Reading a nanobody interface with a putative pre-16S rRNA nuclease

The target, a putative pre-16S rRNA nuclease from Candidatus Terrybacteria, or possibly one domain of it: MRILGLDYGERRVGVAFADTGAARVALPLLTLSNDAALLLKLRTLIRDRGIVRVVVGLPLTLRGEEGAMAEAARQFGKRLHDNIALPVDFVDERLTTKVARDAHNRDAGAAAAILETWLARSTQSG

The starting nanobody: EVQLVESGGGLVQAGGFLRLSCELRGSSFSNDPTAWFRQAPGKEREFVAGMANLPFYGEFVKGRFTISRDNAKSTVYLQMSSLKPEDTAIYFCARFDLELDVSGGEEVAYWGRGTQVTVSS

The predicted pose of the binder on its target:
Amino acid sequence: MRILGLDYGERRVGVAFADTGAARVALPLLTLSNDAALLLKLRTLIRDRGIVRVVVGLPLTLRGEEGAMAEAARQFGKRLHDNIALPVDFVDERLTTKVARDAHNRDAGAAAAILETWLARSTQSG
Amino acid sequence: EVQLVESGGGLVQAGGFLRLSCELRGSSFSNDPTAWFRQAPGKEREFVAGMANLPFYGEFVKGRFTISRDNAKSTVYLQMSSLKPEDTAIYFCARFDLELDVSGGEEVAYWGRGTQVTVSS
């Protein structure tokens, strides 16, 4: 199962990848500009890597409330699902145990932490 | 060095036709997505059409524009028909290098200088 993890931000989107058939490890892939071509770029990545599920981070407040960024992430997930017809799951970013430490690729590292959180929950159900 | 060269813009009357060309020079990238954007004065740049394996269109296009690719000429075309004054803009082509094995890398985007399309009523 090939899965894409996204850290959706106002200006940039971090991207991570996992192939659970190879290993249950999320790898940071790249950072994309959040511009008018975002959906085209994501469709290309999804097709080229045979992605079957997308996981998007949900940036809740410490109290678990949805602010403007969480609403933006949810709206983005809906647009993505409507465009690609794949399952889109959300992960509460407060539950991630990894923090991106690479200053050059912080968004891709955050996406990997989001995806690894999702993978950990899926392992317990299987 | 990678360069994108747009051509085919100009002045045309409403209802008219134009074909824009975007020639990719110096590229070693194949199958990377190529797209057309436009920007009218005082407005933000908006997506017109893109080509990866298949075409993808912005909602305002409504079947009036067709994107195609000629790999032998390293050129992407935008065939525009039923042009309206609101289509007046600078049209840019862009190419995105999404090489997928770069751990934590940044996208690389190449932009052309643009070609002016002016539609008079």

The site spans a target strand around L29 to S33, a loop carrying A36 and A37, and a helix running through L39 to D48, with N83 and N105 nearby. Residues are numbered sequentially along each chain, not by an antibody scheme. All structures and binding changes here are computed predictions, not observations. Each step makes one replacement in the baseline, the best design so far.

Step 1. Binder P33, in CDR1, rests against target L40 and T44. What follows from P to I at position 33?

Result: Predicted binding is weaker, and the variant cannot be placed reliably. Proline's compact ring may fit the helix better than a branched chain. P33 stays.

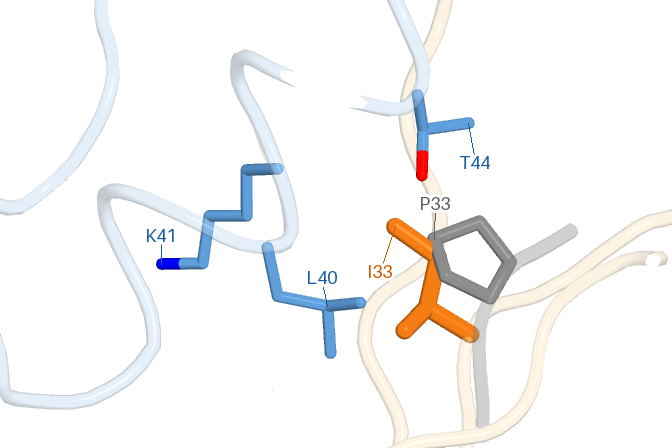
P to I at position 33 beside target L40, K41 and T44, with the old side chain gray, the new one orange and target residues blue. In every panel, a dashed line is a polar contact in that particular model; the discussion ignores those that don't recur across predictions.

Step 2. Binder G104, in CDR3, hydrogen-bonds through its backbone to target N105 and the backbone of target L29. How does G to I at position 104 fare?

Result: The modelled interaction gets weaker, with no dependable pose. Isoleucine may disturb the local backbone pairing, and it is dropped.

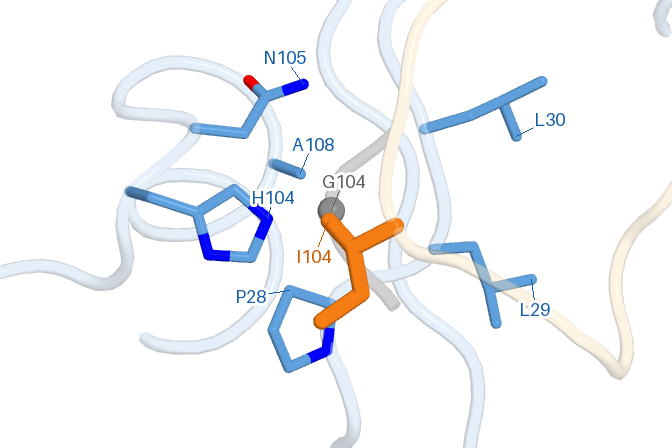
G to I at position 104, near target L29, H104 and N105.

Step 3. Binder F96, in CDR3, lies against target A37 and K41. What comes of F to L at position 96?

Result: The replacement is predicted to be very damaging, and the pose becomes uncertain. Leucine is also hydrophobic, so the ring's size or flatness probably matters. F96 stays.

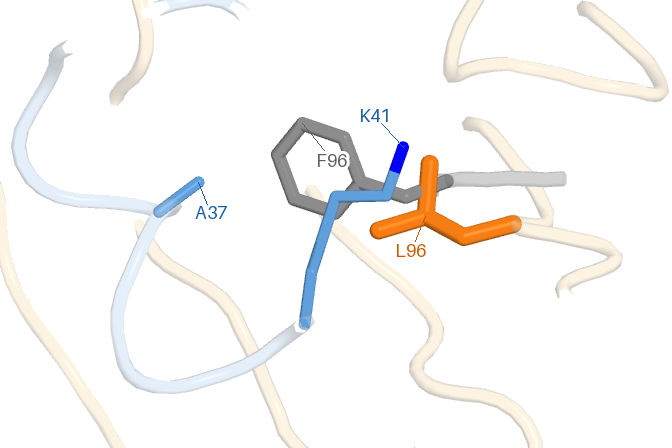
F to L at position 96, with target A37 and K41.

Step 4. Binder G104 still bonds to target L29 and N105. What about G to K at position 104?

Result: This is predicted to be tolerated, with no clear gain, so glycine stays. K104 makes no lasting contact. Binder V102 gains target L30, while binder F56 loses target R43 and binder G105 loses its bond to target T31. The contacts do not explain why lysine fares better than isoleucine.

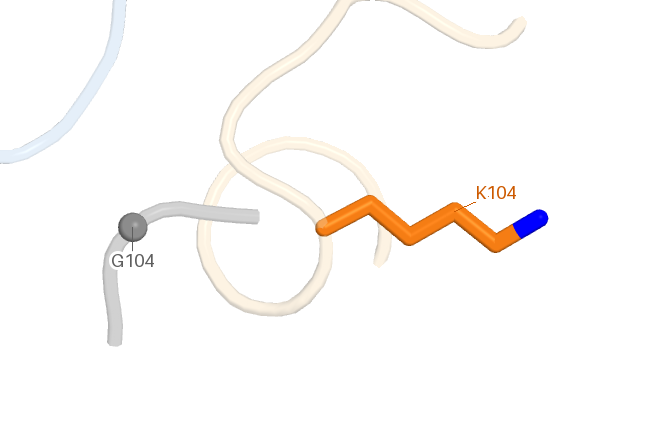
G to K at position 104, with the old binder laid onto the new pose and no target residue close enough to draw.

Step 5. Binder V102, in CDR3, only grazes target P28 and L29. What does V to Y at position 102 do?

Result: Predicted binding is about the same. Y102 leans on target L29 and hydrogen-bonds to target R49, and binder G104 gains a backbone bond to target T31. Extra contacts need not bring a net benefit, and V102 stays.

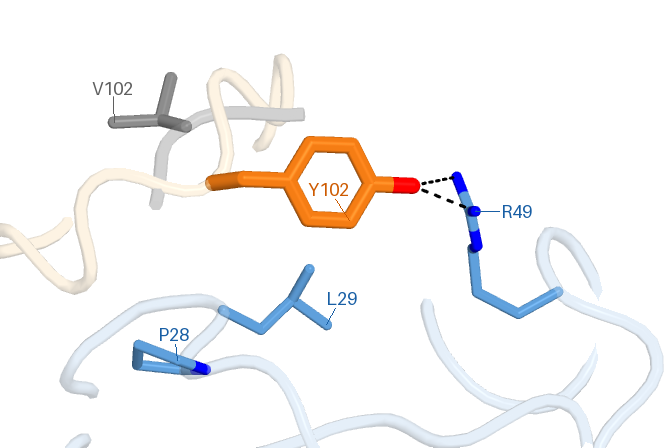
V to Y at position 102, with target P28, L29 and R49.

Step 6. With binder G104 bonded to target L29 and N105, how does G to S at position 104 compare?

Result: The variant is expected to be a weaker binder, has no trustworthy pose and is dropped. Small serine is unfavorable while long lysine is tolerated, so size alone cannot explain this position.

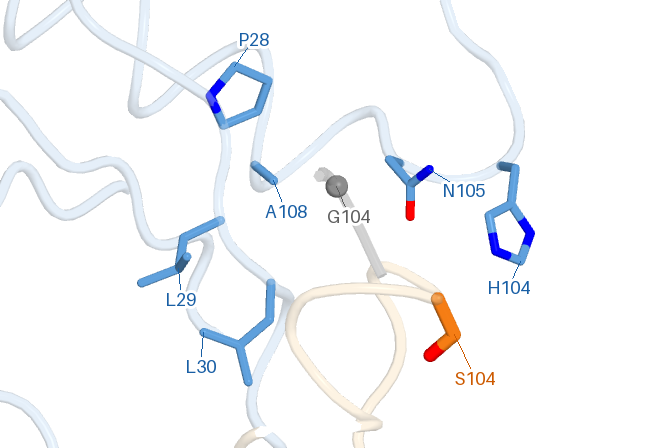
G to S at position 104, laid onto the earlier pose near target L29, H104 and N105.

Step 7. Binder E106, in CDR3, brushes target R12, T31, H104 and N105. What happens with E to Y at position 106?

Result: Predicted binding is much weaker, and no placement is convincing. Losing a negative charge near target R12 may hurt, or the ring may crowd the strand. E106 stays.

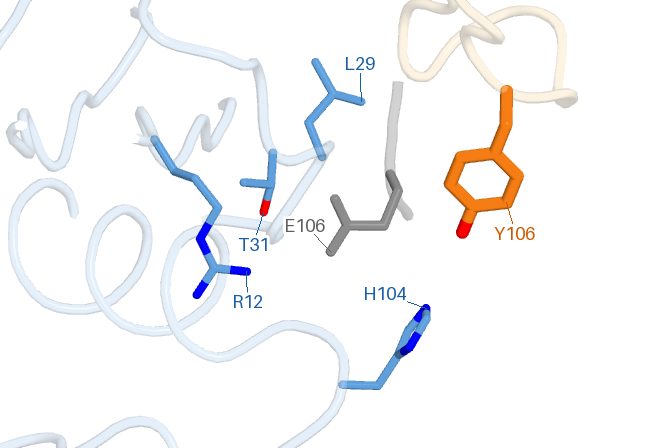
E to Y at position 106, laid onto the earlier pose beside target R12, L29, T31 and H104.

Step 8. Binder L98, in CDR3, nestles against target K41, T44 and L45. How does L to Y at position 98 turn out?

Result: The variant is inferior by the score, and its pose is unresolved. A longer ring with a polar tip probably fits this patch poorly. Leucine is kept.

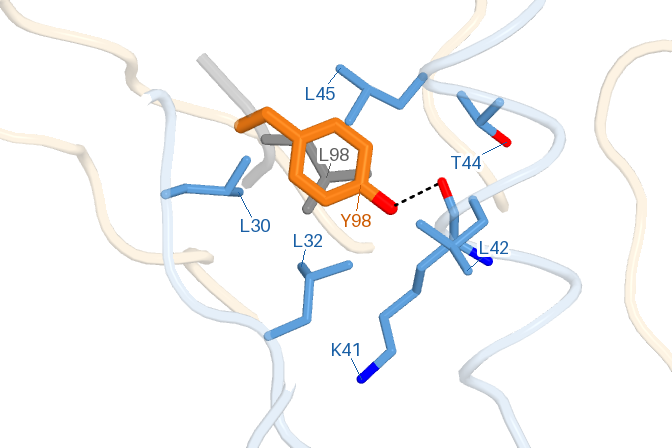
L to Y at position 98, among target L30, K41, T44 and L45.

Step 9. Binder G50, in CDR2, lightly touches target L40. What is the effect of G to R at position 50?

Result: The modelled interaction gets far weaker, with no reliable pose. Arginine may lack room, and its charge could oppose the helix's basic residues. G50 stays.

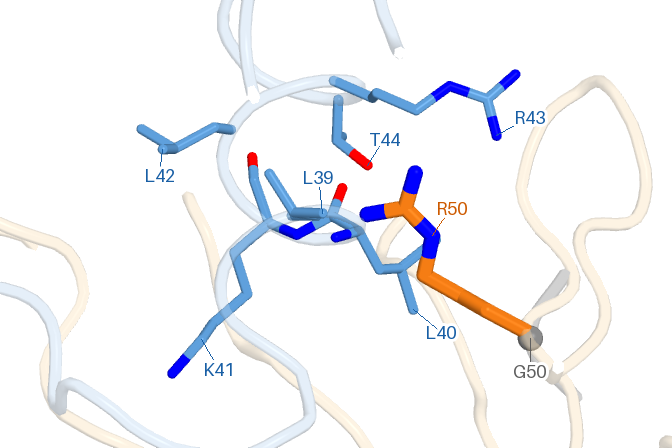
G to R at position 50, laid onto the earlier pose near target L40, K41, R43 and T44.

Step 10. Binder N53, in CDR2, sits against target R47. Where does N to R at position 53 lead?

Result: Predicted binding is stronger, and this becomes the baseline. R53 itself holds no persistent contact. Binder L98 gains target L30, and binder G105 loses its bond to target N105. These changes do not readily explain the gain.

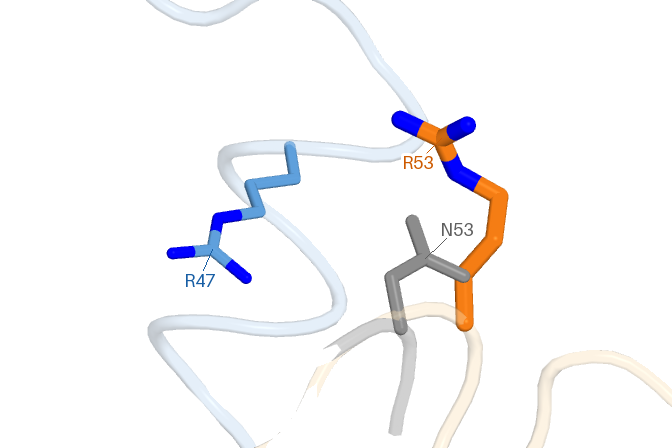
N to R at position 53, with target R47.

Step 11. Binder A52, in CDR2, just reaches target T44. What does A to D at position 52 bring?

Result: The modelled interaction gets much stronger, and D52 joins R53 in the baseline. It forms salt bridges with target R43 and R47 and hydrogen-bonds to target T44. Those arginines lie a helical turn apart, so one carboxylate can engage both, which likely drives the gain. Binder N31 also meets target D48, binder F47 meets target A37, and binder L54's backbone bonds to target R43, while binder F56 leaves target N83.

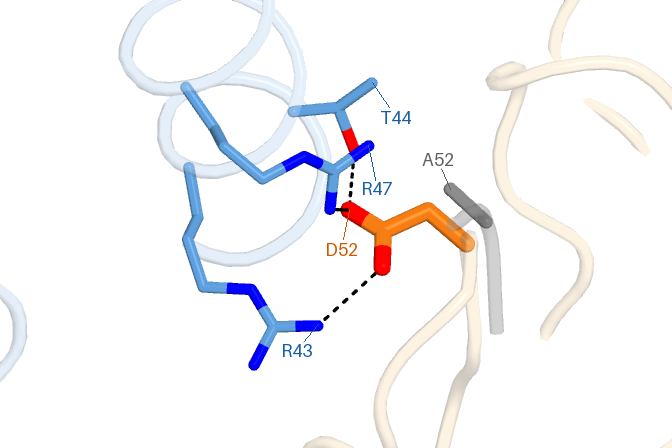
A to D at position 52, with target R43, T44 and R47.

Step 12. Binder D52 now engages target R43, T44 and R47. What follows from D to Q at position 52?

Result: The variant is expected to be a weaker binder, so D52 stays. Q52 touches target T44 and hydrogen-bonds to target D48, but the salt bridges vanish, along with the contacts just gained by binder N31, F47 and L54. Binder R53 meets target R47 and binder F56 regains target N83. A neutral amide apparently cannot stand in for the charge.

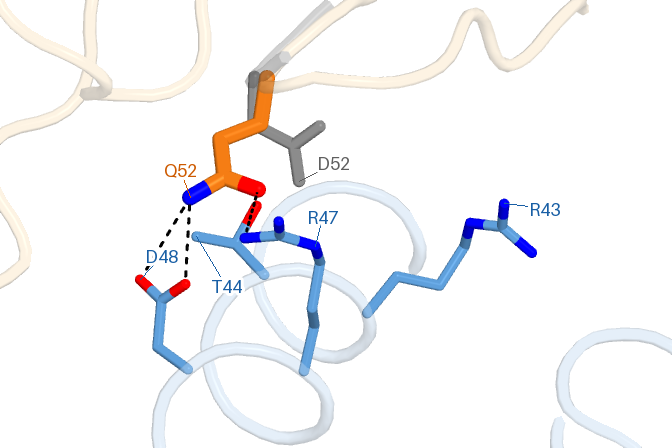
D to Q at position 52, with target R43, T44, R47 and D48.

Step 13. Binder S103, in CDR3, hydrogen-bonds to the backbone of target P28. How does S to G at position 103 fare?

Result: Predicted binding is essentially unchanged. G103 bonds to target P28 through its own backbone, which may make the hydroxyl dispensable. The baseline keeps serine.

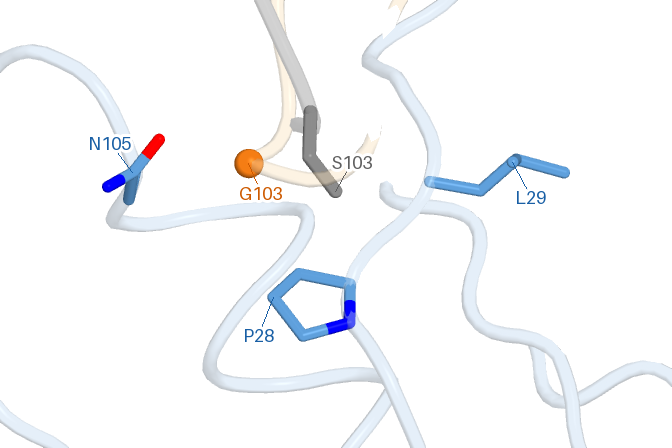
S to G at position 103, with target P28, L29 and N105.

Step 14. Binder D32, in CDR1, has no regular contact with the target. What comes of D to A at position 32?

Result: The replacement is predicted to be tolerated but is not kept. Alanine also stays clear of the target, which probably explains the indifference. Binder D52 settles against target T44, and binder N31 loses target D48.

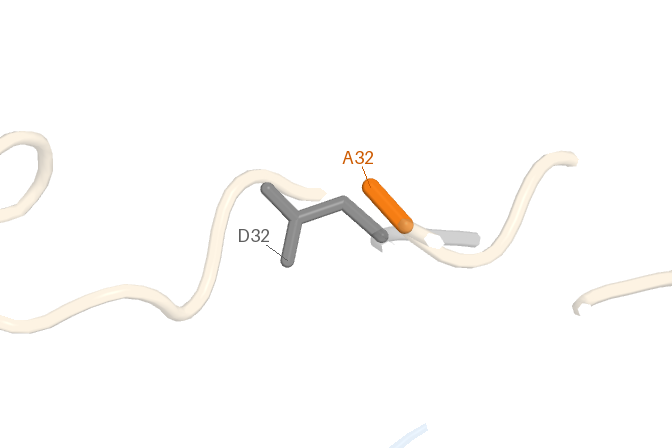
D to A at position 32, with no target residue close enough to draw.

Step 15. Binder D52 still pairs with target R43 and R47 and bonds to target T44. What about D to L at position 52?

Result: Predicted binding is far weaker, and the pose shifts. L52 lies against target L39, L40, R43 and N83. Binder D32 pairs with target R47 and binder R53 reaches target D82 and N83, but binder N31, P33 and F37 lose target D48, T44 and A37 respectively. Leucine offers neither charge nor side-chain hydrogen bonds, which may be why it fares worse than glutamine. D52 stays.

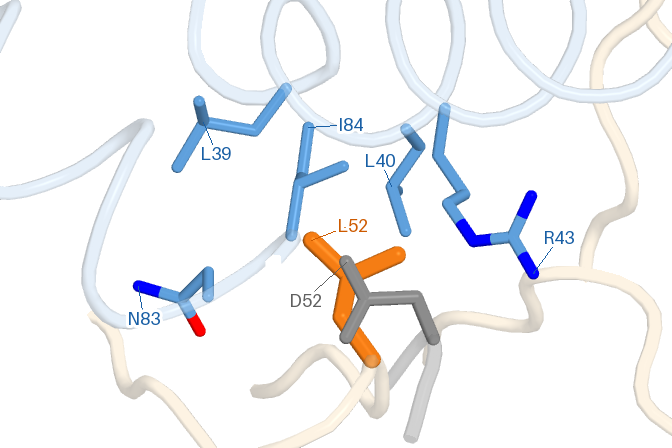
D to L at position 52, with the old binder laid onto the new pose beside target L39, L40, R43 and N83.

Step 16. Binder F56, in CDR2, covers target L39, L40 and R43. What does F to M at position 56 do?

Result: The modelled interaction holds about level, and F56 stays. Methionine covers the same residues, suggesting that hydrophobic bulk suffices. Binder D52 settles against target T44, while binder N31 loses target D48 and binder F47 loses target L40.

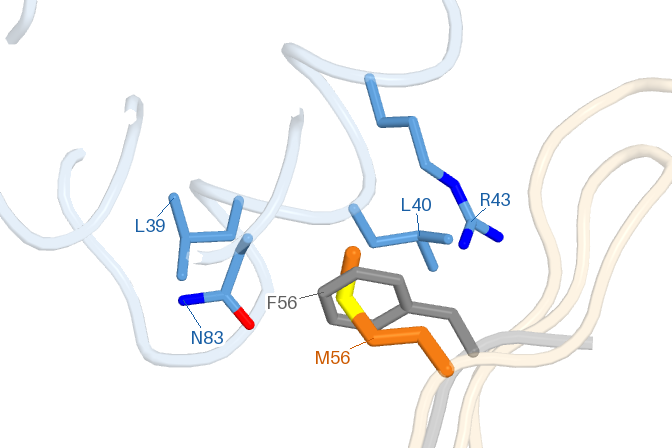
F to M at position 56, with target L39, L40, R43 and N83.

The best design carries N to R at position 53 and A to D at position 52. It is expected to be a much stronger binder than the start, and its predicted interface is moderately confident.

Its sequence: EVQLVESGGGLVQAGGFLRLSCELRGSSFSNDPTAWFRQAPGKEREFVAGMDRLPFYGEFVKGRFTISRDNAKSTVYLQMSSLKPEDTAIYFCARFDLELDVSGGEEVAYWGRGTQVTVSS

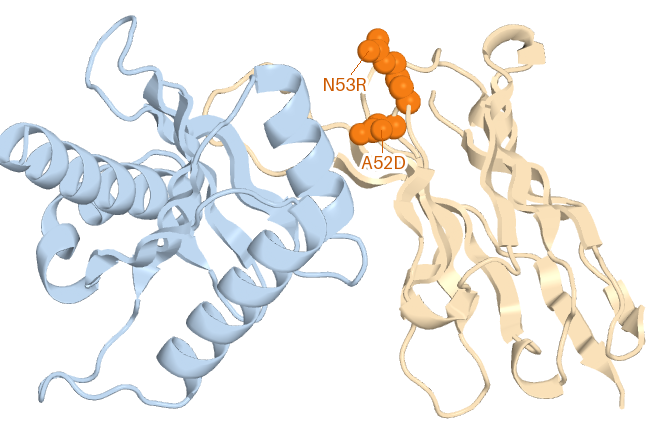
The whole final complex, with the target pale blue, the binder pale orange and the changed side chains as orange spheres.

The predictions favor a short acidic side chain at binder position 52, facing target R43, T44 and R47, and they favor arginine at 53 for unclear reasons. Against the helix and the loop before it, they favor fitted hydrophobic residues on the binder: proline at 33, phenylalanine at 96, leucine at 98, and phenylalanine or methionine at 56. Along the target strand, the model pairs the backbones of binder G104, G105 and E107 with target L29 and T31, and binder E107 forms a salt bridge with target K41, though positions 105 and 107 are untested.

Binder positions 32, 102 and 103 tolerate the replacements tried. The predictions argue against glutamine or leucine at 52, arginine at 50, isoleucine at 33, leucine at 96, tyrosine at 98 or 106, and isoleucine or serine at 104.